# Designing a minibinder for a Rosaceae pentatricopeptide protein

The target is a Rosaceae protein annotated as a pentatricopeptide, possibly just one domain of it.

Target sequence: MPKFHVCLFYLKCIHALIFQHGSNQNLLLSTKLVTLASSMAPTMDYARKLFDTMPKRDAFLWNTLIRGYADRGPCHEAIVLYRNMHHSGLSPDNYTFPFVVRSCTVQLALREGKEVHCNIIKYGFHSDVFVQSSLVSMYSQSGETLNSEFVFSDMIV

Starting binder: QRPSVEVIEEDGTLTIIFNVNKGDIDKIIVTLIVDKDGNLTITIRYVDKDGEIIEEKTPTFPAQ

Predicted starting complex, target first:
Amino acid sequence: MPKFHVCLFYLKCIHALIFQHGSNQNLLLSTKLVTLASSMAPTMDYARKLFDTMPKRDAFLWNTLIRGYADRGPCHEAIVLYRNMHHSGLSPDNYTFPFVVRSCTVQLALREGKEVHCNIIKYGFHSDVFVQSSLVSMYSQSGETLNSEFVFSDMIV
Amino acid sequence: QRPSVEVIEEDGTLTIIFNVNKGDIDKIIVTLIVDKDGNLTITIRYVDKDGEIIEEKTPTFPAQ
Repeated sequence: MPKFHVCLFYLKCIHALIFQHGSNQNLLLSTKLVTLASSMAPTMDYARKLFDTMPKRDAFLWNTLIRGYADRGPCHEAIVLYRNMHHSGLSPDNYTFPFVVRSCTVQLALREGKEVHCNIIKYGFHSDVFVQSSLVSMYSQSGETLNSEFVFSDMIV
Repeated sequence: QRPSVEVIEEDGTLTIIFNVNKGDIDKIIVTLIVDKDGNLTITIRYVDKDGEIIEEKTPTFPAQ
């Protein structure tokens, strides 16, 4: 408990140094800080606050936050970020979809999961093993036996 | 002429050097190490113009 508080204190100190002295490297260093905060801070809250204040965010950073929410909760935020990622002009990929699908499974959000499945096909990621595995799991856990069997049969070459 | 900030990534270590040249402080060196067990070590060193460490803090935080 106390060590989480001390860790966050030092992350904030590093943020202040980046703000004061980061110069042309400010965006790069802030991205690295958000990535570290997503795994080391007590919750996703600090990483999200930093993320929301940044002027630019690359696909790696979006995927880092989506994975962080999928792993640590709240999972509905992973789905929100997935939708916002597309609005920002960045396309989801095989490092995005499995975590979003898993978040839909945990949230019992089958409608949203089916929308993600459509985008998996649209963006050409339906043959990725980790994406396929996440879809099989989602449909199986939600009782969608025909969809689960269909995705599973595609995995078997 | 040195850059205002230098970033070095090697073998799981991230080193950030802020070349500040402010008062007695020549540079601030931040080192971040995540070991194989997920433990985070943060080192912040304030270094004078002679290369001597004015102040250093090195907390270690276990994996969550």

All structures here are computed, so read every effect on binding as a prediction, not a measurement.

1. What does Ile16Trp do in the binder's second strand? It is predicted to be very damaging. Ile16 rests against target Leu29, whereas the mutant has no reliable placement on the target. The broad indole ring probably fits poorly in a space suited to a compact aliphatic side chain.

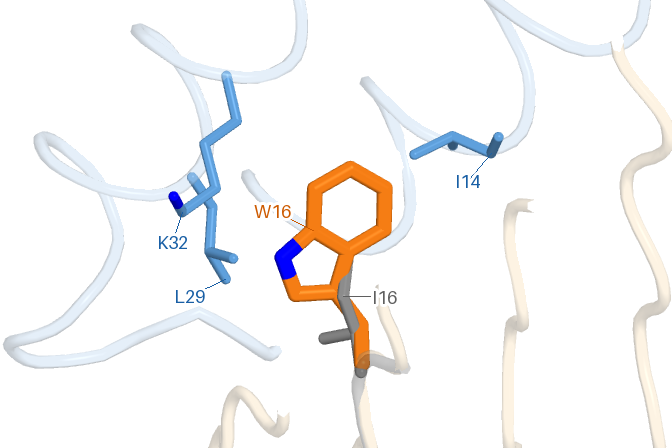
Ile16Trp laid onto the earlier pose near target Ile14, Leu29 and Lys32, with the old side chain gray, the new one orange and target residues blue. Each close-up shows one of several predicted models, with close polar atoms joined by dashes; some don't hold up in repeat predictions, and the text doesn't count them.

2. How does Leu32Asn, in the third strand, compare with the starting design? By the model, it is far less likely to bind. Binder Leu32 makes a hydrophobic contact with target Leu36, and with asparagine no dependable complex emerges. An amide here would presumably give up water without finding a hydrogen-bonding partner.

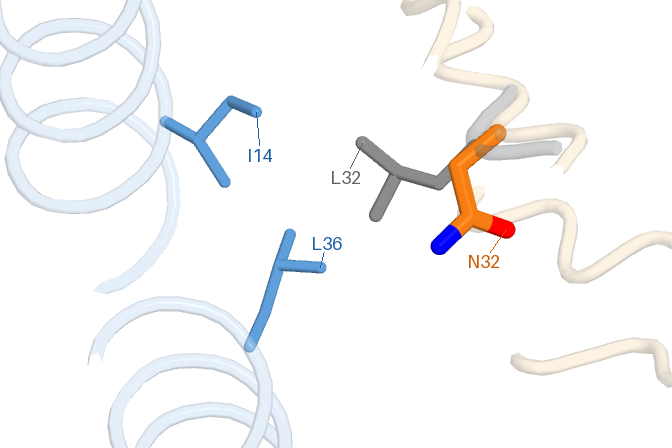
Leu32Asn overlaid on the earlier pose, with target Ile14 and Leu36.

3. What follows from Lys57His in the fifth strand? The modelled interaction gets stronger. Both lysine and histidine lie against target Tyr10, so the partner is unchanged. A flat, less flexible imidazole may sit more favorably against the aromatic ring. This mutant becomes the best design so far, and His57 is carried forward.

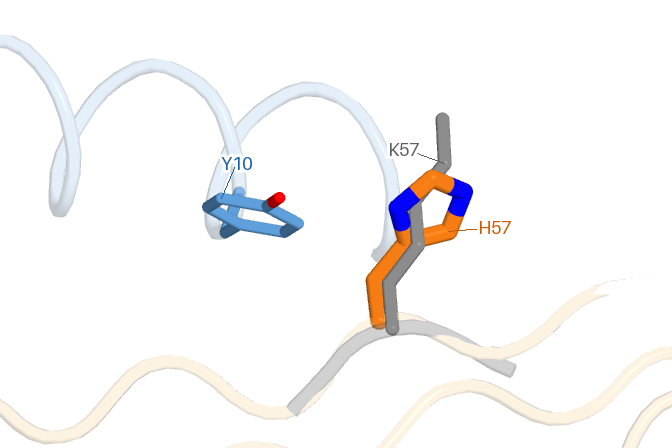
Lys57His beside target Tyr10.

4. What happens with Val5Ile in the first strand? The modelled interaction becomes much weaker than in the best design so far. Val5 touches target Gln25, but Ile5 meets His21 and Ser23 instead. Binder Ser4 gains a hydrogen bond to the backbone of target His21, while binder Leu32, Ile42 and His57 lose their contacts with target Leu36, Ile14 and Tyr10, respectively. The slightly longer side chain seems to shift the binder at the expense of distant packing.

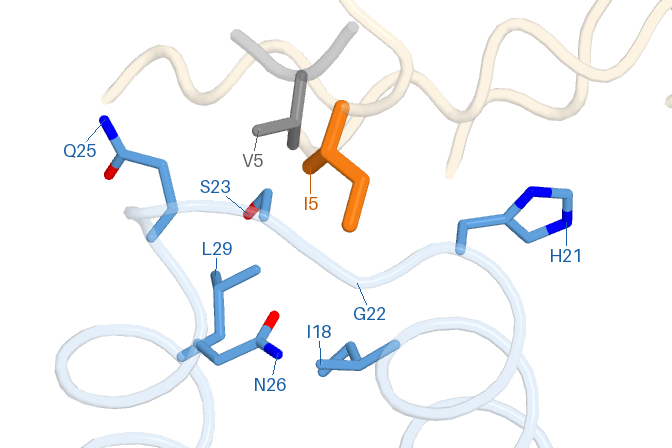
Val5Ile with nearby target residues, including His21, Ser23 and Gln25.

5. How does the binder fare with Phe18Ile in the second strand? The substitution is predicted to be severely damaging. Phe18 spans target Leu17, Ile18 and His21, and the model cannot place the mutant with confidence. Isoleucine is still hydrophobic, which suggests that the ring's reach and flat face matter too.

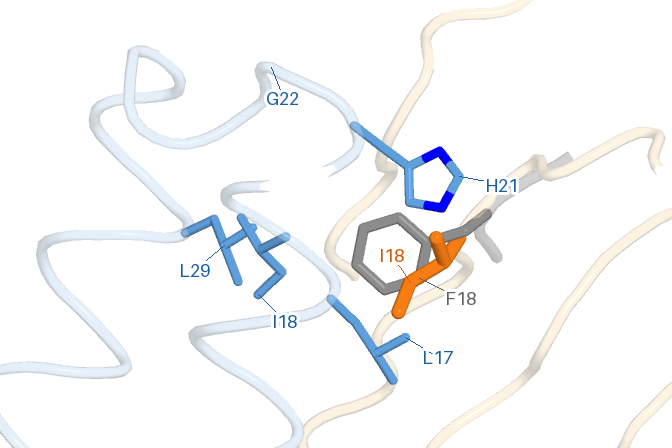
Phe18Ile with target Leu17, Ile18, His21, Gly22 and Leu29.

6. What is the effect of Ile16Pro in the same strand? This mutant is much less likely to bind, by the model. Ile16's contact with target Leu29 gives way to an uncertain pose. Proline lacks a backbone NH and tends to disrupt strands. Together with the tryptophan result, this suggests a need for a medium-sized hydrophobic residue on a regular strand.

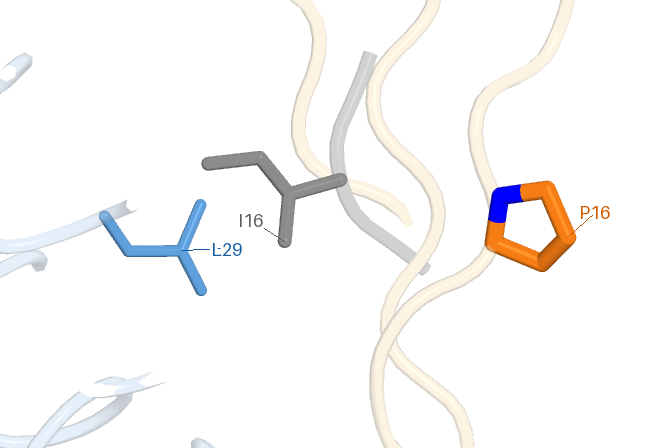
Ile16Pro superimposed on the earlier pose, next to target Leu29.

7. What about Phe61Lys, in the binder's C-terminal loop? The modelled interaction weakens sharply. Phe61 nestles against target Val6, Cys7 and Tyr10, while the lysine mutant finds no convincing docked arrangement. A flexible, charged chain is probably a poor replacement for a ring on this largely nonpolar stretch of helix.

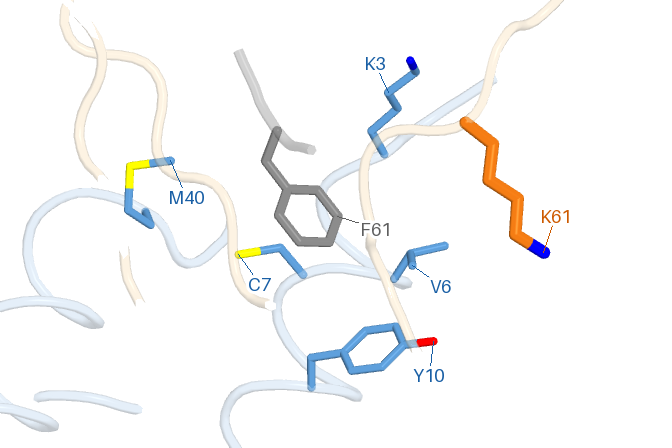
Phe61Lys laid onto the earlier pose, with target Lys3, Val6, Cys7, Tyr10 and Met40.

8. What does Pro62Phe do, one position along? It is predicted to be damaging. Pro62 only grazes target Lys3 and Met40, and Phe62 grazes Lys3 alone. Elsewhere, binder Phe18 gains contact with target Leu29. These small changes do not clearly explain the decline, though proline may help hold the loop in shape.

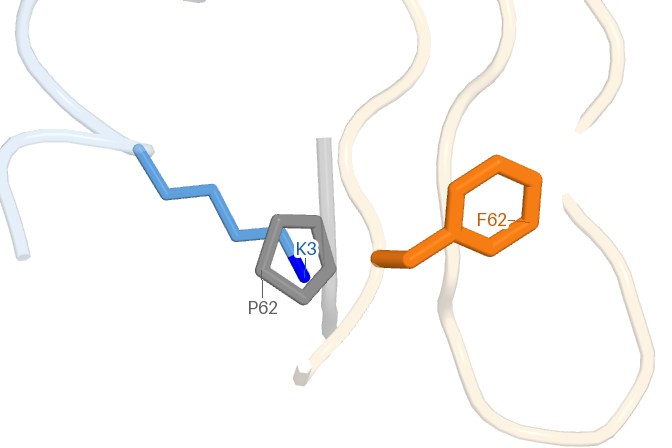
Pro62Phe near target Lys3, with the old binder laid onto the new pose.

9. How does Phe61Gln turn out in that loop? Binding becomes far less likely, by the model. The ring that covers target Val6, Cys7 and Tyr10 is gone, and the mutant's position is left unresolved. Since neutral glutamine fares badly as lysine does, the likely problem is the missing nonpolar ring more than charge.

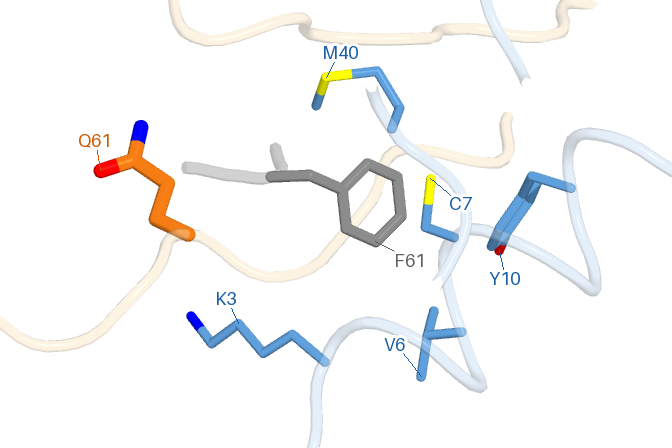
Phe61Gln overlaid on the earlier pose, with target residues including Val6, Cys7 and Tyr10.

10. What comes of Phe18Asp in the second strand? The modelled interaction is much weaker. In place of phenylalanine's packing against target Leu17, Ile18 and His21, there is no trustworthy complex. Aspartate is short and costly to bury beside hydrophobic residues. Like isoleucine, it probably cannot fill the space the ring occupies.

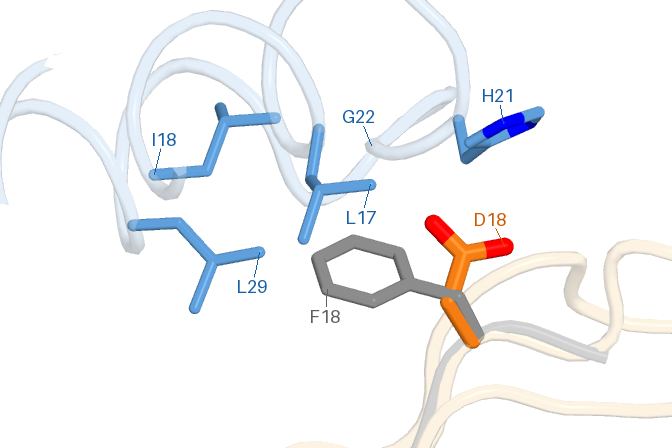
Phe18Asp set on the earlier pose, with target residues including Leu17, Ile18 and His21.

11. What does Ser4Ala do in the N-terminal loop? It is predicted to be tolerated, with essentially no change. In this comparison, both serine and alanine only brush target His21 and Ser23. The hydroxyl therefore seems to add little, although it hydrogen-bonds to target Ser23 in the starting model. The best design so far keeps Ser4.

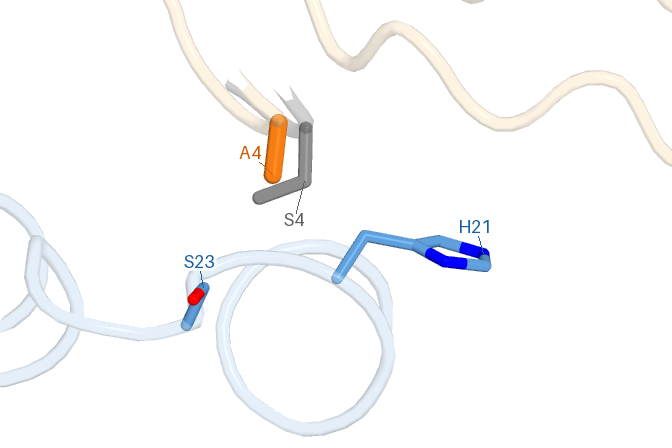
Ser4Ala beside target His21 and Ser23.

12. How does Phe61Tyr perform in the C-terminal loop? The mutant is less likely to bind, by the model, though the drop is smaller than with lysine or glutamine. Tyr61 keeps the contact with target Val6 and hydrogen-bonds to the backbone of Cys7, but loses phenylalanine's packing against Cys7 and Tyr10. Binder Ile44 also loses target Tyr10, while binder Phe18 gains target Leu29. The new hydrogen bond apparently does not repay the lost nonpolar contact.

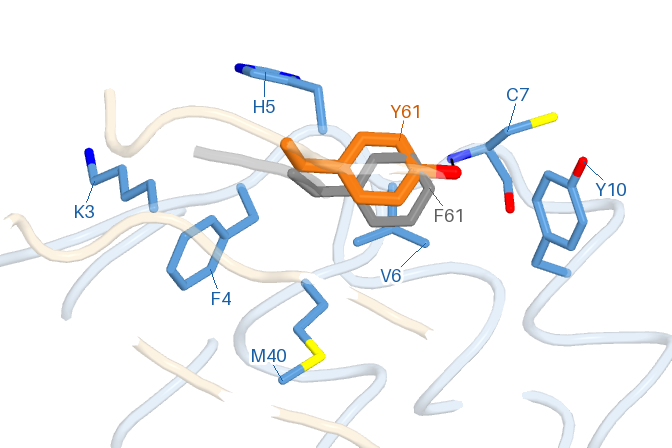
Phe61Tyr among target residues including Val6, Cys7 and Tyr10.

13. What happens with Glu9Leu in the first strand? The change is predicted to be highly damaging. Glu9 forms a salt bridge with target Lys32, which leucine cannot make, and the mutant has no well-defined pose. The charge pair may help fix the binder's position on an otherwise mostly hydrophobic surface.

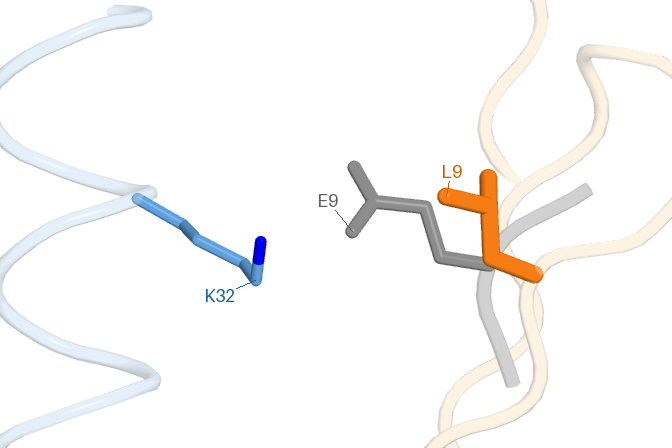
Glu9Leu superimposed on the earlier pose, beside target Lys32.

14. How does Leu14Tyr affect the design from the second strand? It makes the modelled interaction far weaker. Binder Leu14 leans on target Lys32, presumably along its hydrocarbon stem, and with tyrosine the model settles on no reliable complex. The larger ring may crowd the lysine or disturb its pairing with binder Glu9.

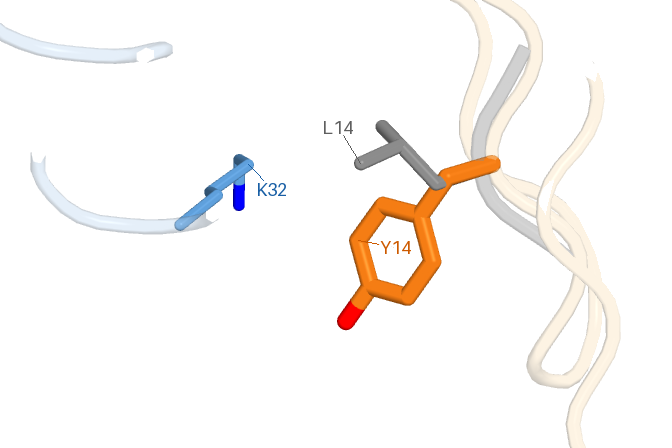
Leu14Tyr laid onto the earlier pose, beside target Lys32.

15. What does Pro59Trp do in the C-terminal loop? By the model, the mutant is much less likely to bind. Pro59 sits against target Tyr10, while the tryptophan version cannot be positioned with any certainty. Proline rings often pair well with aromatic faces, and a bulky replacement could spoil both that fit and the loop's shape.

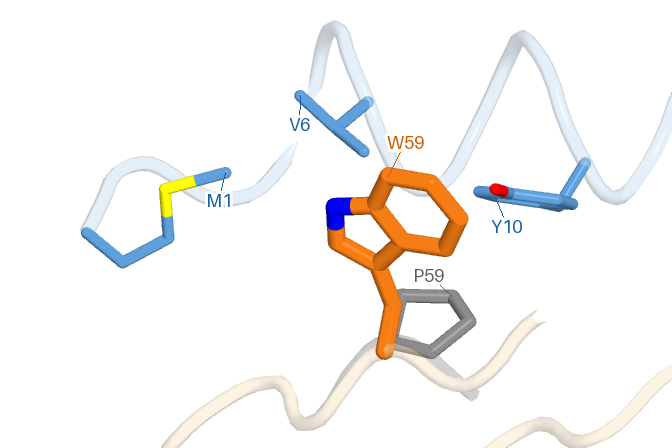
Pro59Trp with target Met1, Val6 and Tyr10.

16. What results from Ile42Arg in the fourth strand? It is predicted to be strongly damaging. Binder Ile42 contacts target Ile14, and the arginine mutant yields no credible docked structure. A long, charged side chain is probably hard to accommodate against this hydrophobic face of the helix.

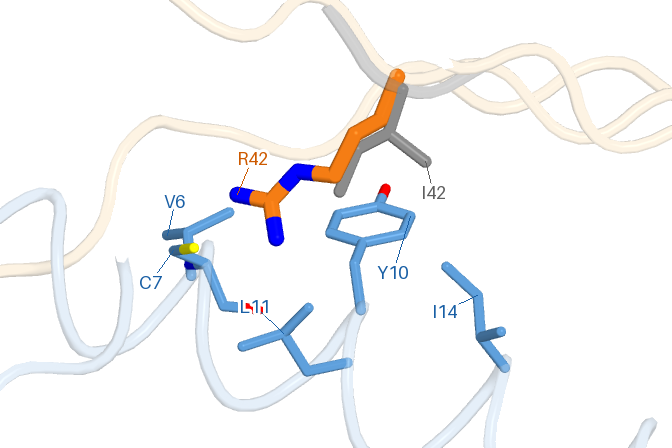
Ile42Arg overlaid on the earlier pose, with target Val6, Cys7, Tyr10, Leu11 and Ile14.

17. What does Thr31Ile do in the third strand? The substitution is predicted to be advantageous. Neither threonine nor isoleucine makes a lasting contact with the target. Elsewhere, binder Val7 gains target Gln25 and binder Gln64 loses target Phe4. These contacts do not readily explain the gain, and isoleucine may act indirectly by steadying the binder's sheet. The mutant becomes the best design so far, and Ile31 is kept.

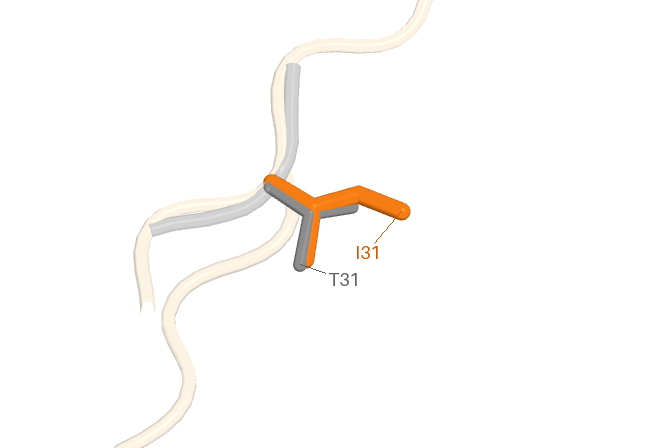
Thr31Ile, with no target residue close enough to be drawn.

The best design overall carries Lys57His and Thr31Ile, and its modelled interaction is confidently placed and much stronger than that of the starting binder.

Final binder: QRPSVEVIEEDGTLTIIFNVNKGDIDKIIVILIVDKDGNLTITIRYVDKDGEIIEEHTPTFPAQ

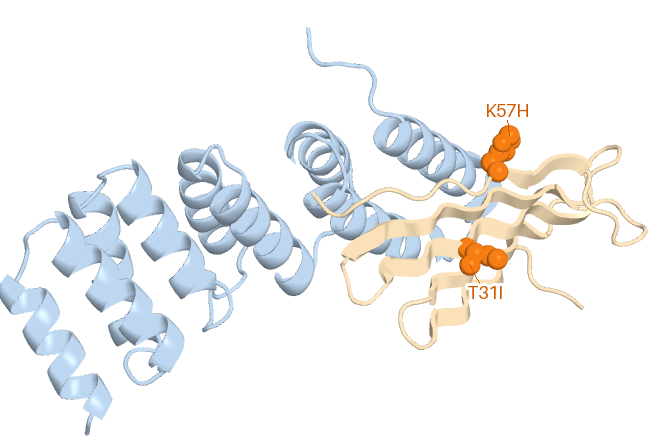
The whole final complex, with the target pale blue, the binder pale orange and the side chains that differ from the start as orange spheres.

For this target, the predictions favor a closely fitted hydrophobic sheet laid against its helices. They favor phenylalanine at binder position 18, over target Leu17, Ile18, His21 and Leu29, and at position 61, over Val6, Cys7 and Tyr10. Compact aliphatic residues suit the rest of the core: binder Ile16 against target Leu29, Leu32 against Leu36, and Ile42 against Tyr10 and Ile14. Binder Val7, Val20, Ile28, Val30, Leu40 and Ile44 also make contact, but were not varied.

Around target Tyr10, the model prefers histidine to lysine at binder position 57 and proline to tryptophan at 59. Target Lys32 is best served by binder Glu9 for its charge and Leu14 for packing. Binder position 4 accepts serine or alanine, and position 31, away from the interface, does better with isoleucine than threonine.

The predictions argue against polar or charged residues at binder positions 18, 32, 42 and 61, against proline at 16, and against giving up Glu9's salt bridge. They also disfavor added bulk at 5, 14, 16, 59 and 62. Even the mild-looking Val5Ile, Phe18Ile and Phe61Tyr weaken the modelled interaction, so shape appears to matter alongside hydrophobicity.